# Editing a minibinder against a bacterial deaminase

The starting design was a 66-residue minibinder that laid three strands across a largely helical face of its target, a bacterial deaminase (possibly one domain of it).

Target sequence: MSAPIGPYSPIVRAGSLVVTSGQLGILPSETGPVLVEGGTSAQLRQALANALELLSSEALRIEDVIKATVFLVDMSEFANVNEVWIEFFAGHRPARTAIGVSALPLGASIEIELWAVDPSESSI

Starting binder: MEEILRQISGYELSDEDLRKIEAAQEEGLAILNVREKSSGKPVKVFVYFDKATREWSYKAYLRRPR

Predicted starting complex, target first:
Amino acid sequence: MSAPIGPYSPIVRAGSLVVTSGQLGILPSETGPVLVEGGTSAQLRQALANALELLSSEALRIEDVIKATVFLVDMSEFANVNEVWIEFFAGHRPARTAIGVSALPLGASIEIELWAVDPSESSI
Amino acid sequence: MEEILRQISGYELSDEDLRKIEAAQEEGLAILNVREKSSGKPVKVFVYFDKATREWSYKAYLRRPR
């Protein structure tokens, strides 16, 4: 599991609710986390992969995601975001908010966070 | 590319999946939505290509059937 780049937890569980911190399209390197090449689409693919790895550590799957937030620097990329989204979620459609921002950590072009509900917590 | 195809030979791969894997040599990552041959279970497979080392790897995650 990759370490956070700041003073926060990458994933938190509160009963049936599980949330990730904001995920970037990074991979580890000898000098710390590095943004993948290939622009917004490549960064989004990697950010979603990183988020799924975190959810898997809590025994959750893509279908357990109920909400996503997308932070995008260049809103003209929104169609490219949707293309990757469909590829990743493959018919599952969580609630989504997408907003434009002036800047993201490490100079990233996109950041995402996911909220999931653990179905094994059957009280609801 | 022959090595990664052998590593993931337990999954049913379409022609589109093969094209995505080929593209990962430039893009770094292919996201595949496939089925495991032995069980029929739906699986998400991430195929990575490291352009600096030219090495392939993958990770697989079970999906919930629908």

At the centre, binder L29, I31, K44, F46 and Y61 covered a patch that included target R45, A49, L52, I62 and F88. Around it, binder K20, E27 and K59 formed salt bridges with target E87, R45 and E53, respectively. At one edge, a binder loop paired R63 with target E63 and R64 with target D64.

All structures and effects on binding described here were computed, not measured. Each round applied edits to the best binder so far, called the working design.

## Round 1: L29H + R64Y

L29H + R64Y gave a far poorer predicted binder. L29 had rested against target R45 and Q46, and R64 had paired with target D64. Histidine is more polar than leucine and tyrosine carries no positive charge, so both sites may have suffered, but the variant could not be placed reliably.

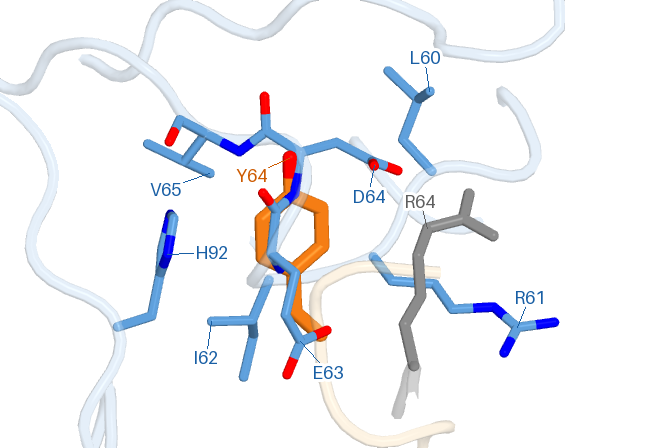
R64Y laid onto the earlier pose, with the old side chain gray, the new one orange, and target residues including R61, E63 and D64 blue. Here and below, any dashes link polar atoms that lie close in one sampled model; some don't hold up in repeat predictions, and the text doesn't count them.

## Round 2: L29Q + R63L

L29Q + R63L was expected to reduce affinity. Glutamine put a polar amide where leucine had met target R45 and Q46, while leucine at 63 could not maintain the salt bridge to target E63. Without a dependable pose, either loss remained a possible cause.

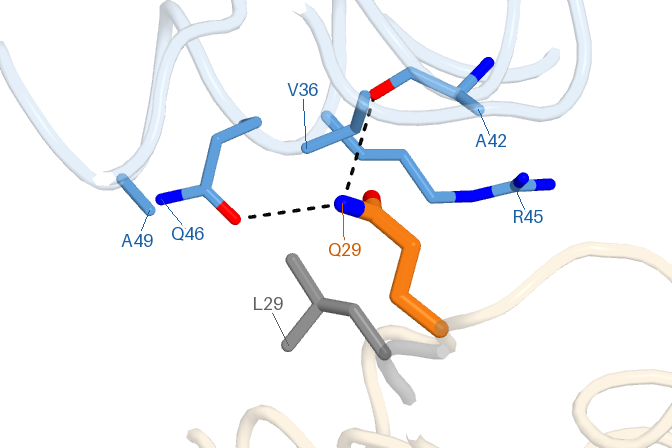
L29Q beside target R45, Q46 and A49.

## Round 3: I31A + R64L

With I31A + R64L, predicted affinity fell sharply. I31 had filled the space between target R45, E87 and F88, which alanine is probably too small to do. R64L also removed the charge facing target D64. How the variant would sit was unresolved.

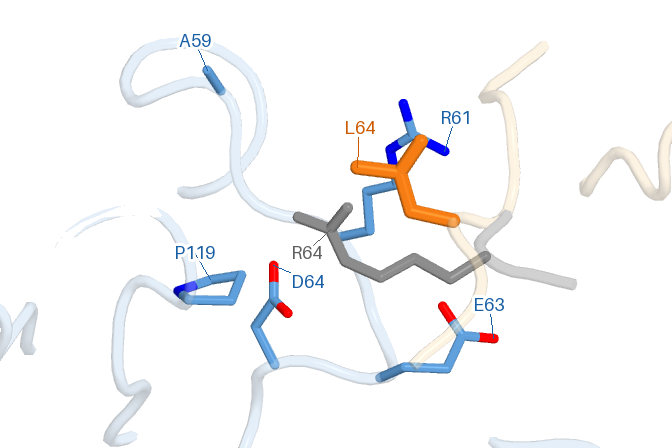
R64L laid onto the earlier pose, near target R61, E63 and D64.

## Round 4: L29M + K44L

L29M + K44L produced a better predicted binder and became the working design. Methionine preserved the packing against target R45 and Q46. Leucine gave up lysine's hydrogen bond to the backbone of target F88 but still touched target I62 and F88. An uncharged side chain may suit those nonpolar neighbours, although the gain could have come from either edit.

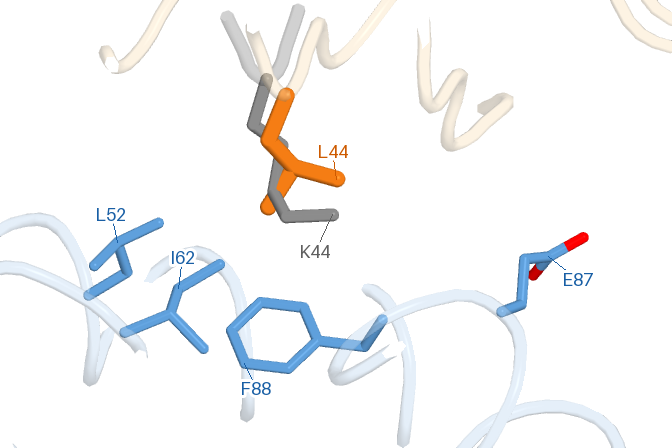
K44L among target L52, I62 and F88.

## Round 5: I31N + R63M

I31N + R63M was expected to reduce affinity greatly. Asparagine brought a polar group to the position that had packed against target F88. Methionine kept much of R63's length but could reproduce neither its salt bridge to target E63 nor its hydrogen bond to the backbone of target F89. No trustworthy pose emerged to show which mattered more.

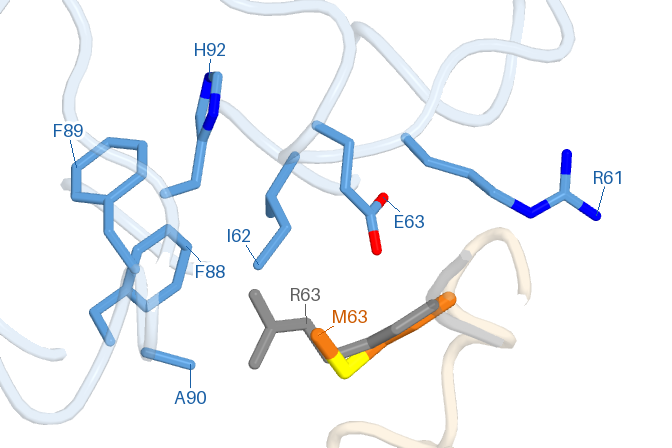
R63M near target E63, F88 and F89.

## Round 6: I31R + Y48E

The I31R + Y48E variant was a much poorer predicted binder. I31 had lain against target R45, so arginine there risked crowding and charge repulsion. Y48 had only grazed target Q46 and A49, but glutamate added a charge nearby. These are inferences from the earlier structure, since the variant's placement was uncertain.

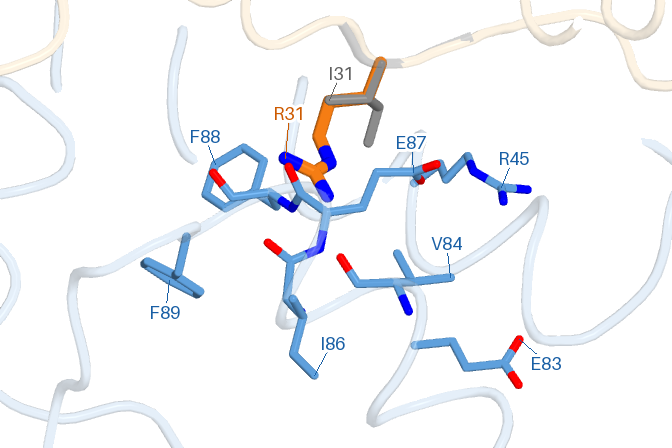
I31R laid onto the earlier pose, near target R45, E87 and F88.

## Round 7: K20N + N33L

A large drop in predicted affinity followed K20N + N33L. Both original residues had engaged target E87, K20 through a salt bridge and N33 through a hydrogen bond to its backbone. Asparagine lacks the charge for the first and leucine the donor for the second, which may explain why no convincing complex was found.

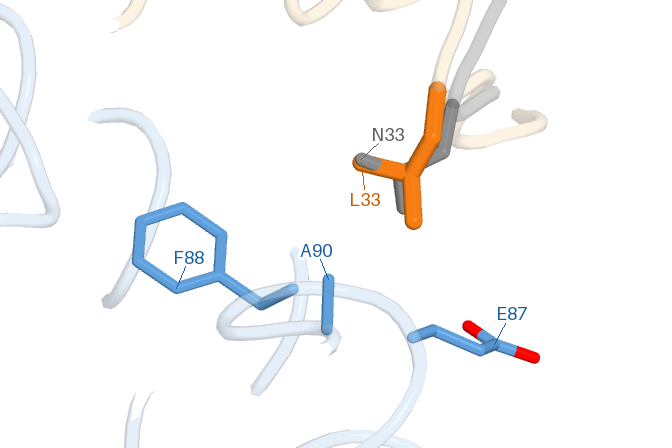
N33L beside target E87, F88 and A90.

## Round 8: F46K + R64G

F46K + R64G left predicted affinity essentially unchanged and was not kept. Lysine retained phenylalanine's contact with target A49 but not those with L52 and F88. Glycine lost the salt bridge to target D64, while its backbone hydrogen-bonded to target R61 and E63.

New contacts may have compensated: binder Y48 hydrogen-bonded to target Q46, binder K59 packed against target E53, and binder R63 bonded to the backbone of target F88. Removing R64 also took a positive charge away from target R61.

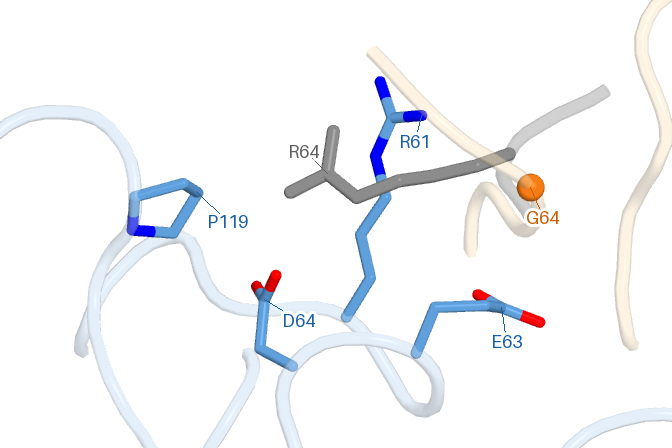
R64G near target R61, E63, D64 and P119.

## Round 9: E2D + F46L

E2D + F46L was expected to enhance affinity, and both edits joined the working design. Position 2, in the binder's first helix, made no lasting target contact before or after. On the second strand, leucine kept the contact with target A49 and gave up those with L52 and F88. A smaller side chain may have let the sheet settle more comfortably, but the contacts alone did not explain the gain.

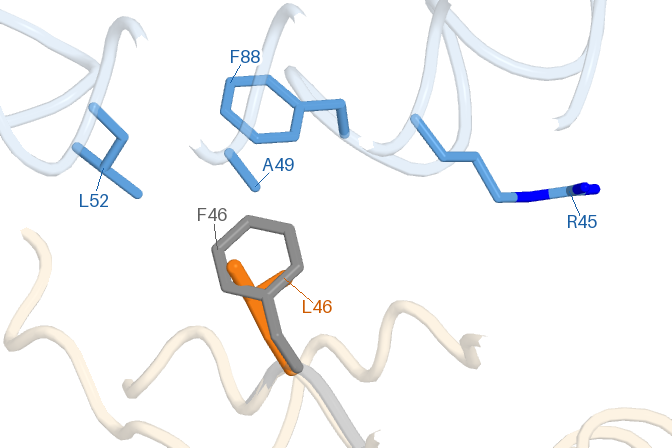
F46L among target R45, A49, L52 and F88.

## Round 10: L44R + R63H

L44R + R63H made a far poorer predicted binder. R44 still touched target I62 and F88, and added a salt bridge to target E63 and a hydrogen bond to the target F88 backbone. H63, however, held target E63 by a hydrogen bond instead of a salt bridge and no longer reached target F89. Binder Y61 also left target S56. Supplying the charge from another position apparently did not substitute for the original arrangement.

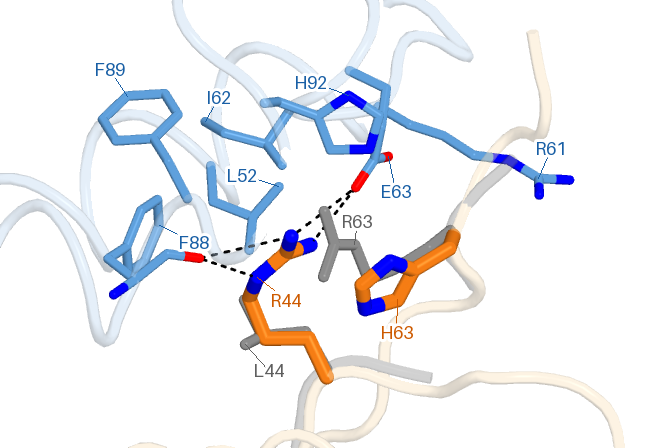
R63H and L44R around target I62, E63, F88 and F89.

## Round 11: L44E + R64L

Predicted affinity declined with L44E + R64L. Glutamate stayed against target I62 and F88, probably an unfavourable setting for a negative charge. L64 kept the backbone hydrogen bond to target E63 but lost the salt bridge to target D64 and the contact with P119. Next door, binder R63 gained packing against target I62 and lost its backbone bond to target R61.

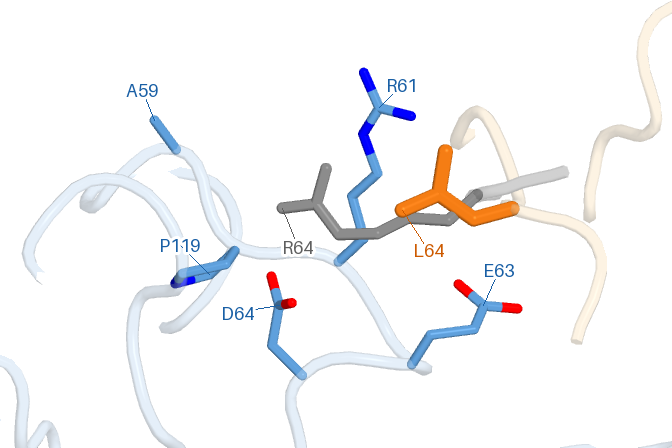
R64L near target R61, E63, D64 and P119.

## Round 12: E27Q + M29E

E27Q + M29E was expected to reduce affinity substantially. Neutral Q27 lost the salt bridge to target R45. E29 packed against that arginine without forming a replacement bridge, and it dropped methionine's contact with target Q46. The acid seemed better placed at 27, and a new hydrogen bond from binder Y61 to target E53 did not make up the difference.

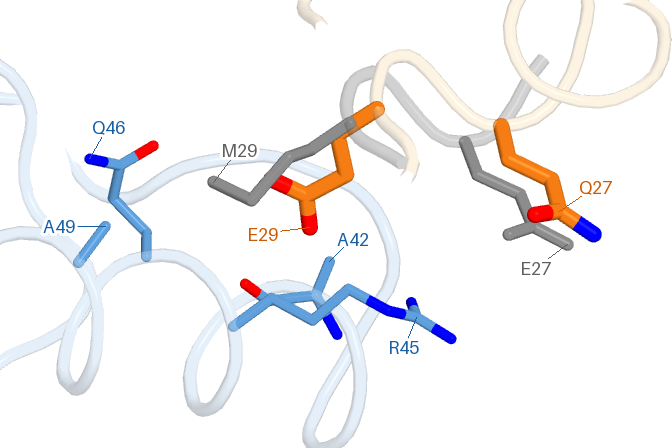
M29E and E27Q beside target A42, R45 and Q46.

## Round 13: M29Y + R63Q

M29Y + R63Q yielded a much poorer predicted binder. A rigid ring may have fitted less easily than flexible methionine against target R45 and Q46. Glutamine can donate hydrogen bonds, but lacks the reach and charge that arginine had offered target E63. The modelled complex was too uncertain to reveal new contacts.

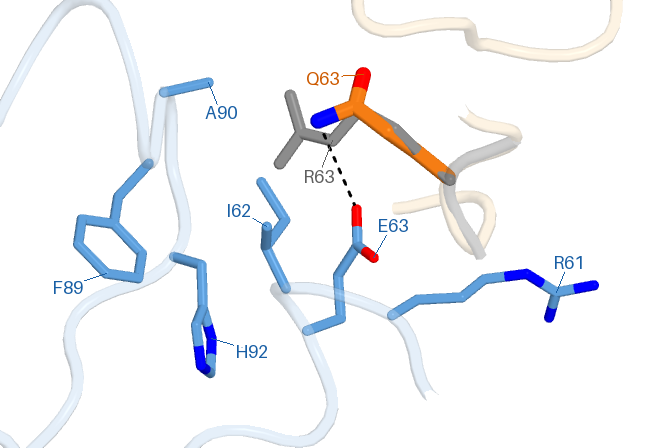
R63Q near target I62, E63 and F89.

## Round 14: I31Q + R63L

For I31Q + R63L, the expected loss of affinity was large. Q31 touched target E87 and F88 and hydrogen-bonded to the E87 backbone, but no longer met target R45. Of arginine's contacts, L63 retained only the packing against target E63. Binder E27 also lost target R45 and binder L44 lost target I62, suggesting a loosening that spread beyond the edited sites.

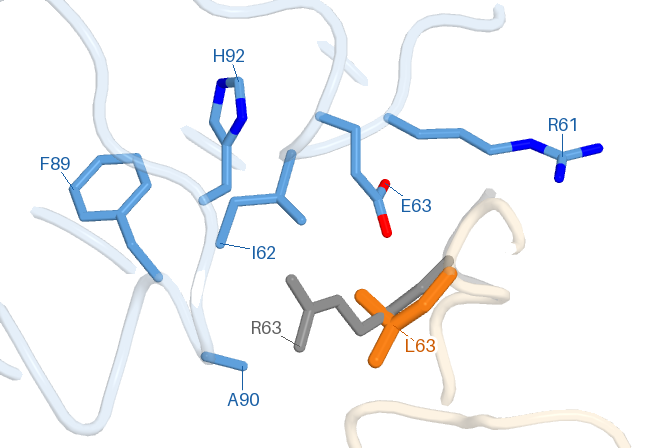
R63L near target R61, E63 and F89.

## Round 15: M29H + R64K

M29H + R64K was a far poorer predicted binder than the working design. Histidine touched target A42 and R45, leaving Q46. Lysine preserved the salt bridge to target D64 but not arginine's packing against target D64 and P119. Binder L46 gained target F88 while binder L44 lost target I62. These modest shifts did not clearly account for so large a drop.

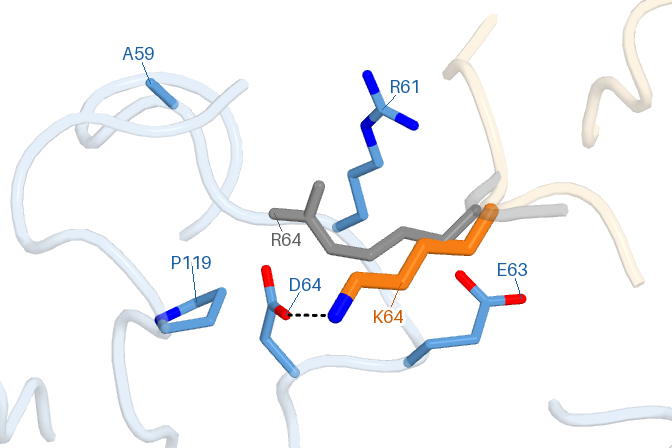
R64K beside target R61, D64 and P119.

## Round 16: R63Y + R64N

R63Y + R64N was expected to reduce affinity. Both positions lost their salt bridges, and binder Y61 slipped off target S56. Y63 instead packed against target I62, E63 and A90 and bonded to the target F88 backbone, while N64 kept only its backbone bond to target E63. Binder R66 took over the contacts with target D64 and P119, which may have cushioned the loss despite bringing its charge near target R61.

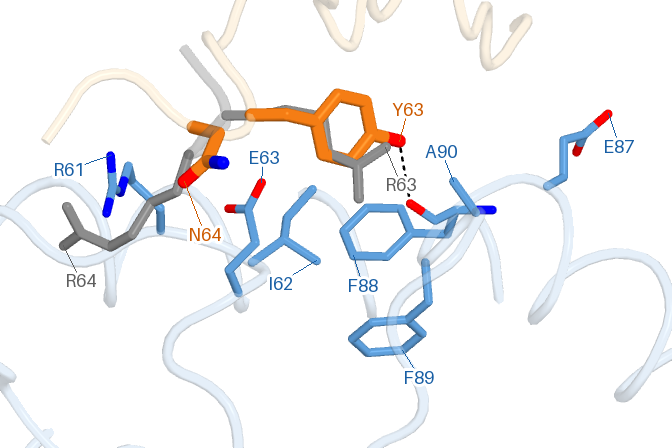
R63Y and R64N among target I62, E63, F88 and A90.

## Round 17: L44V + A52K + L62Y

L44V + A52K + L62Y gave a better predicted binder, and all three edits were carried forward. Valine kept the contact with target I62 and relinquished F88. Binder loop position 52 made no stable target contact as either residue, and Y62, like the leucine before it, only brushed target R61. Binder R63 gained packing against target I62. Valine's compact shape and preference for strands may have helped, though no edit was tested alone.

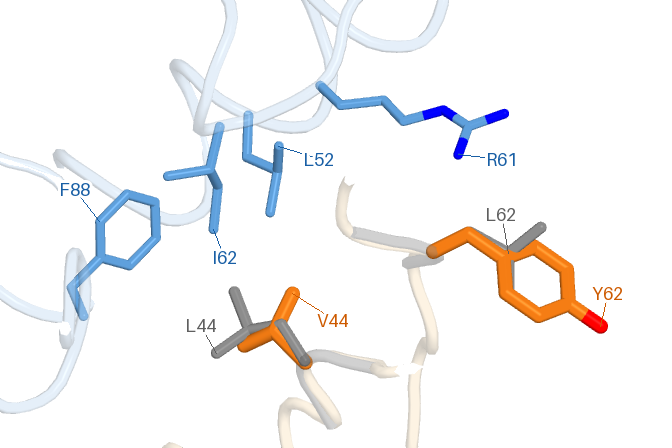
L44V and L62Y near target R61, I62 and F88.

## Round 18: V44F + R63L

Predicted affinity dropped steeply with V44F + R63L. Phenylalanine may have been too bulky where valine had met target I62, and leucine could not supply arginine's polar contacts with target E63 and F89. The variant had no reliable pose, and R63L had already appeared in poorer designs, so the ring could not be singled out.

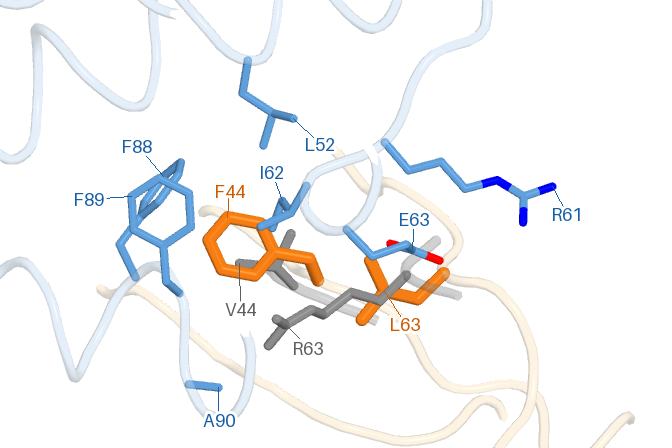
R63L and V44F around target I62, E63, F88 and F89.

## Round 19: Y61E + R64K

Y61E + R64K was expected to reduce affinity markedly. Glutamate still touched target L52 and hydrogen-bonded to target S56, but it replaced a broad ring with a negative charge near target E53. K64 again kept the bridge to target D64 with less packing. Binder R63 gained a bond to the target F88 backbone and lost its own backbone bond to target R61. Reduced surface coverage at either edited site may have contributed.

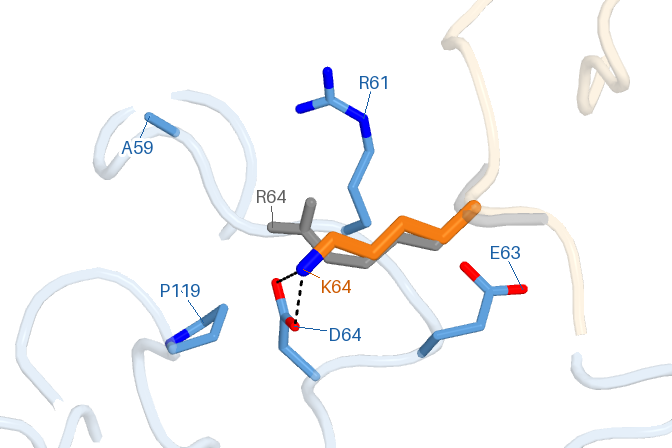
R64K near target R61, E63, D64 and P119.

## The resulting design

The best design came from round 17 and was a far better predicted binder than the start. It carried E2D + L29M + K44V + F46L + A52K + L62Y.

Final binder: MDEILRQISGYELSDEDLRKIEAAQEEGMAILNVREKSSGKPVVVLVYFDKKTREWSYKAYYRRPR

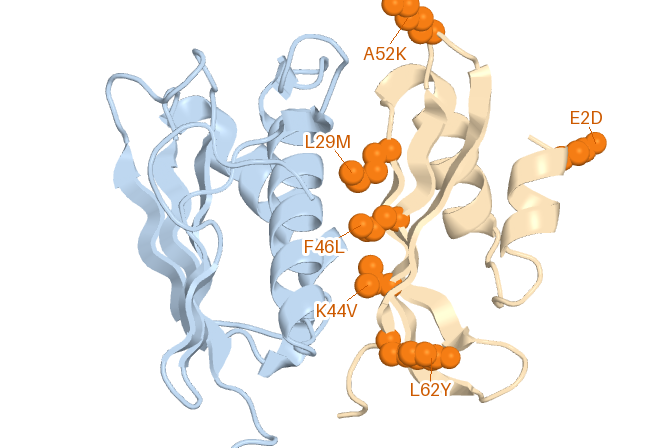
The whole final complex, with the target pale blue, the binder pale orange and side chains that differ from the start as orange spheres.

## What this target wants from a binder

The predictions favoured a nonpolar centre on the binder's strands: flexible M29 against target R45 and Q46, branched I31 against target R45, E87 and F88, compact V44 against target I62, L46 against target A49, and aromatic Y61 over target L52 and S56. At 44 and 46, designs improved even as the side chains shrank and touched less.

Around that centre, they favoured complementary polar groups: an acid at binder 27 for target R45, a hydrogen-bond donor at 33 for the target E87 backbone, lysine at 59 for target E53, and arginines at 63 and 64 for target E63 and D64. Every design that replaced binder R63 was a poorer predicted binder, whereas R64 was once exchanged for glycine without net cost.

Because edits always came in combination, these preferences remain inferences. Within that limit, the predictions argued against polar or aromatic residues at binder 29, small or polar ones at 31, charged or bulky ones at 44, an acid at 61, and giving up the arginine at 63.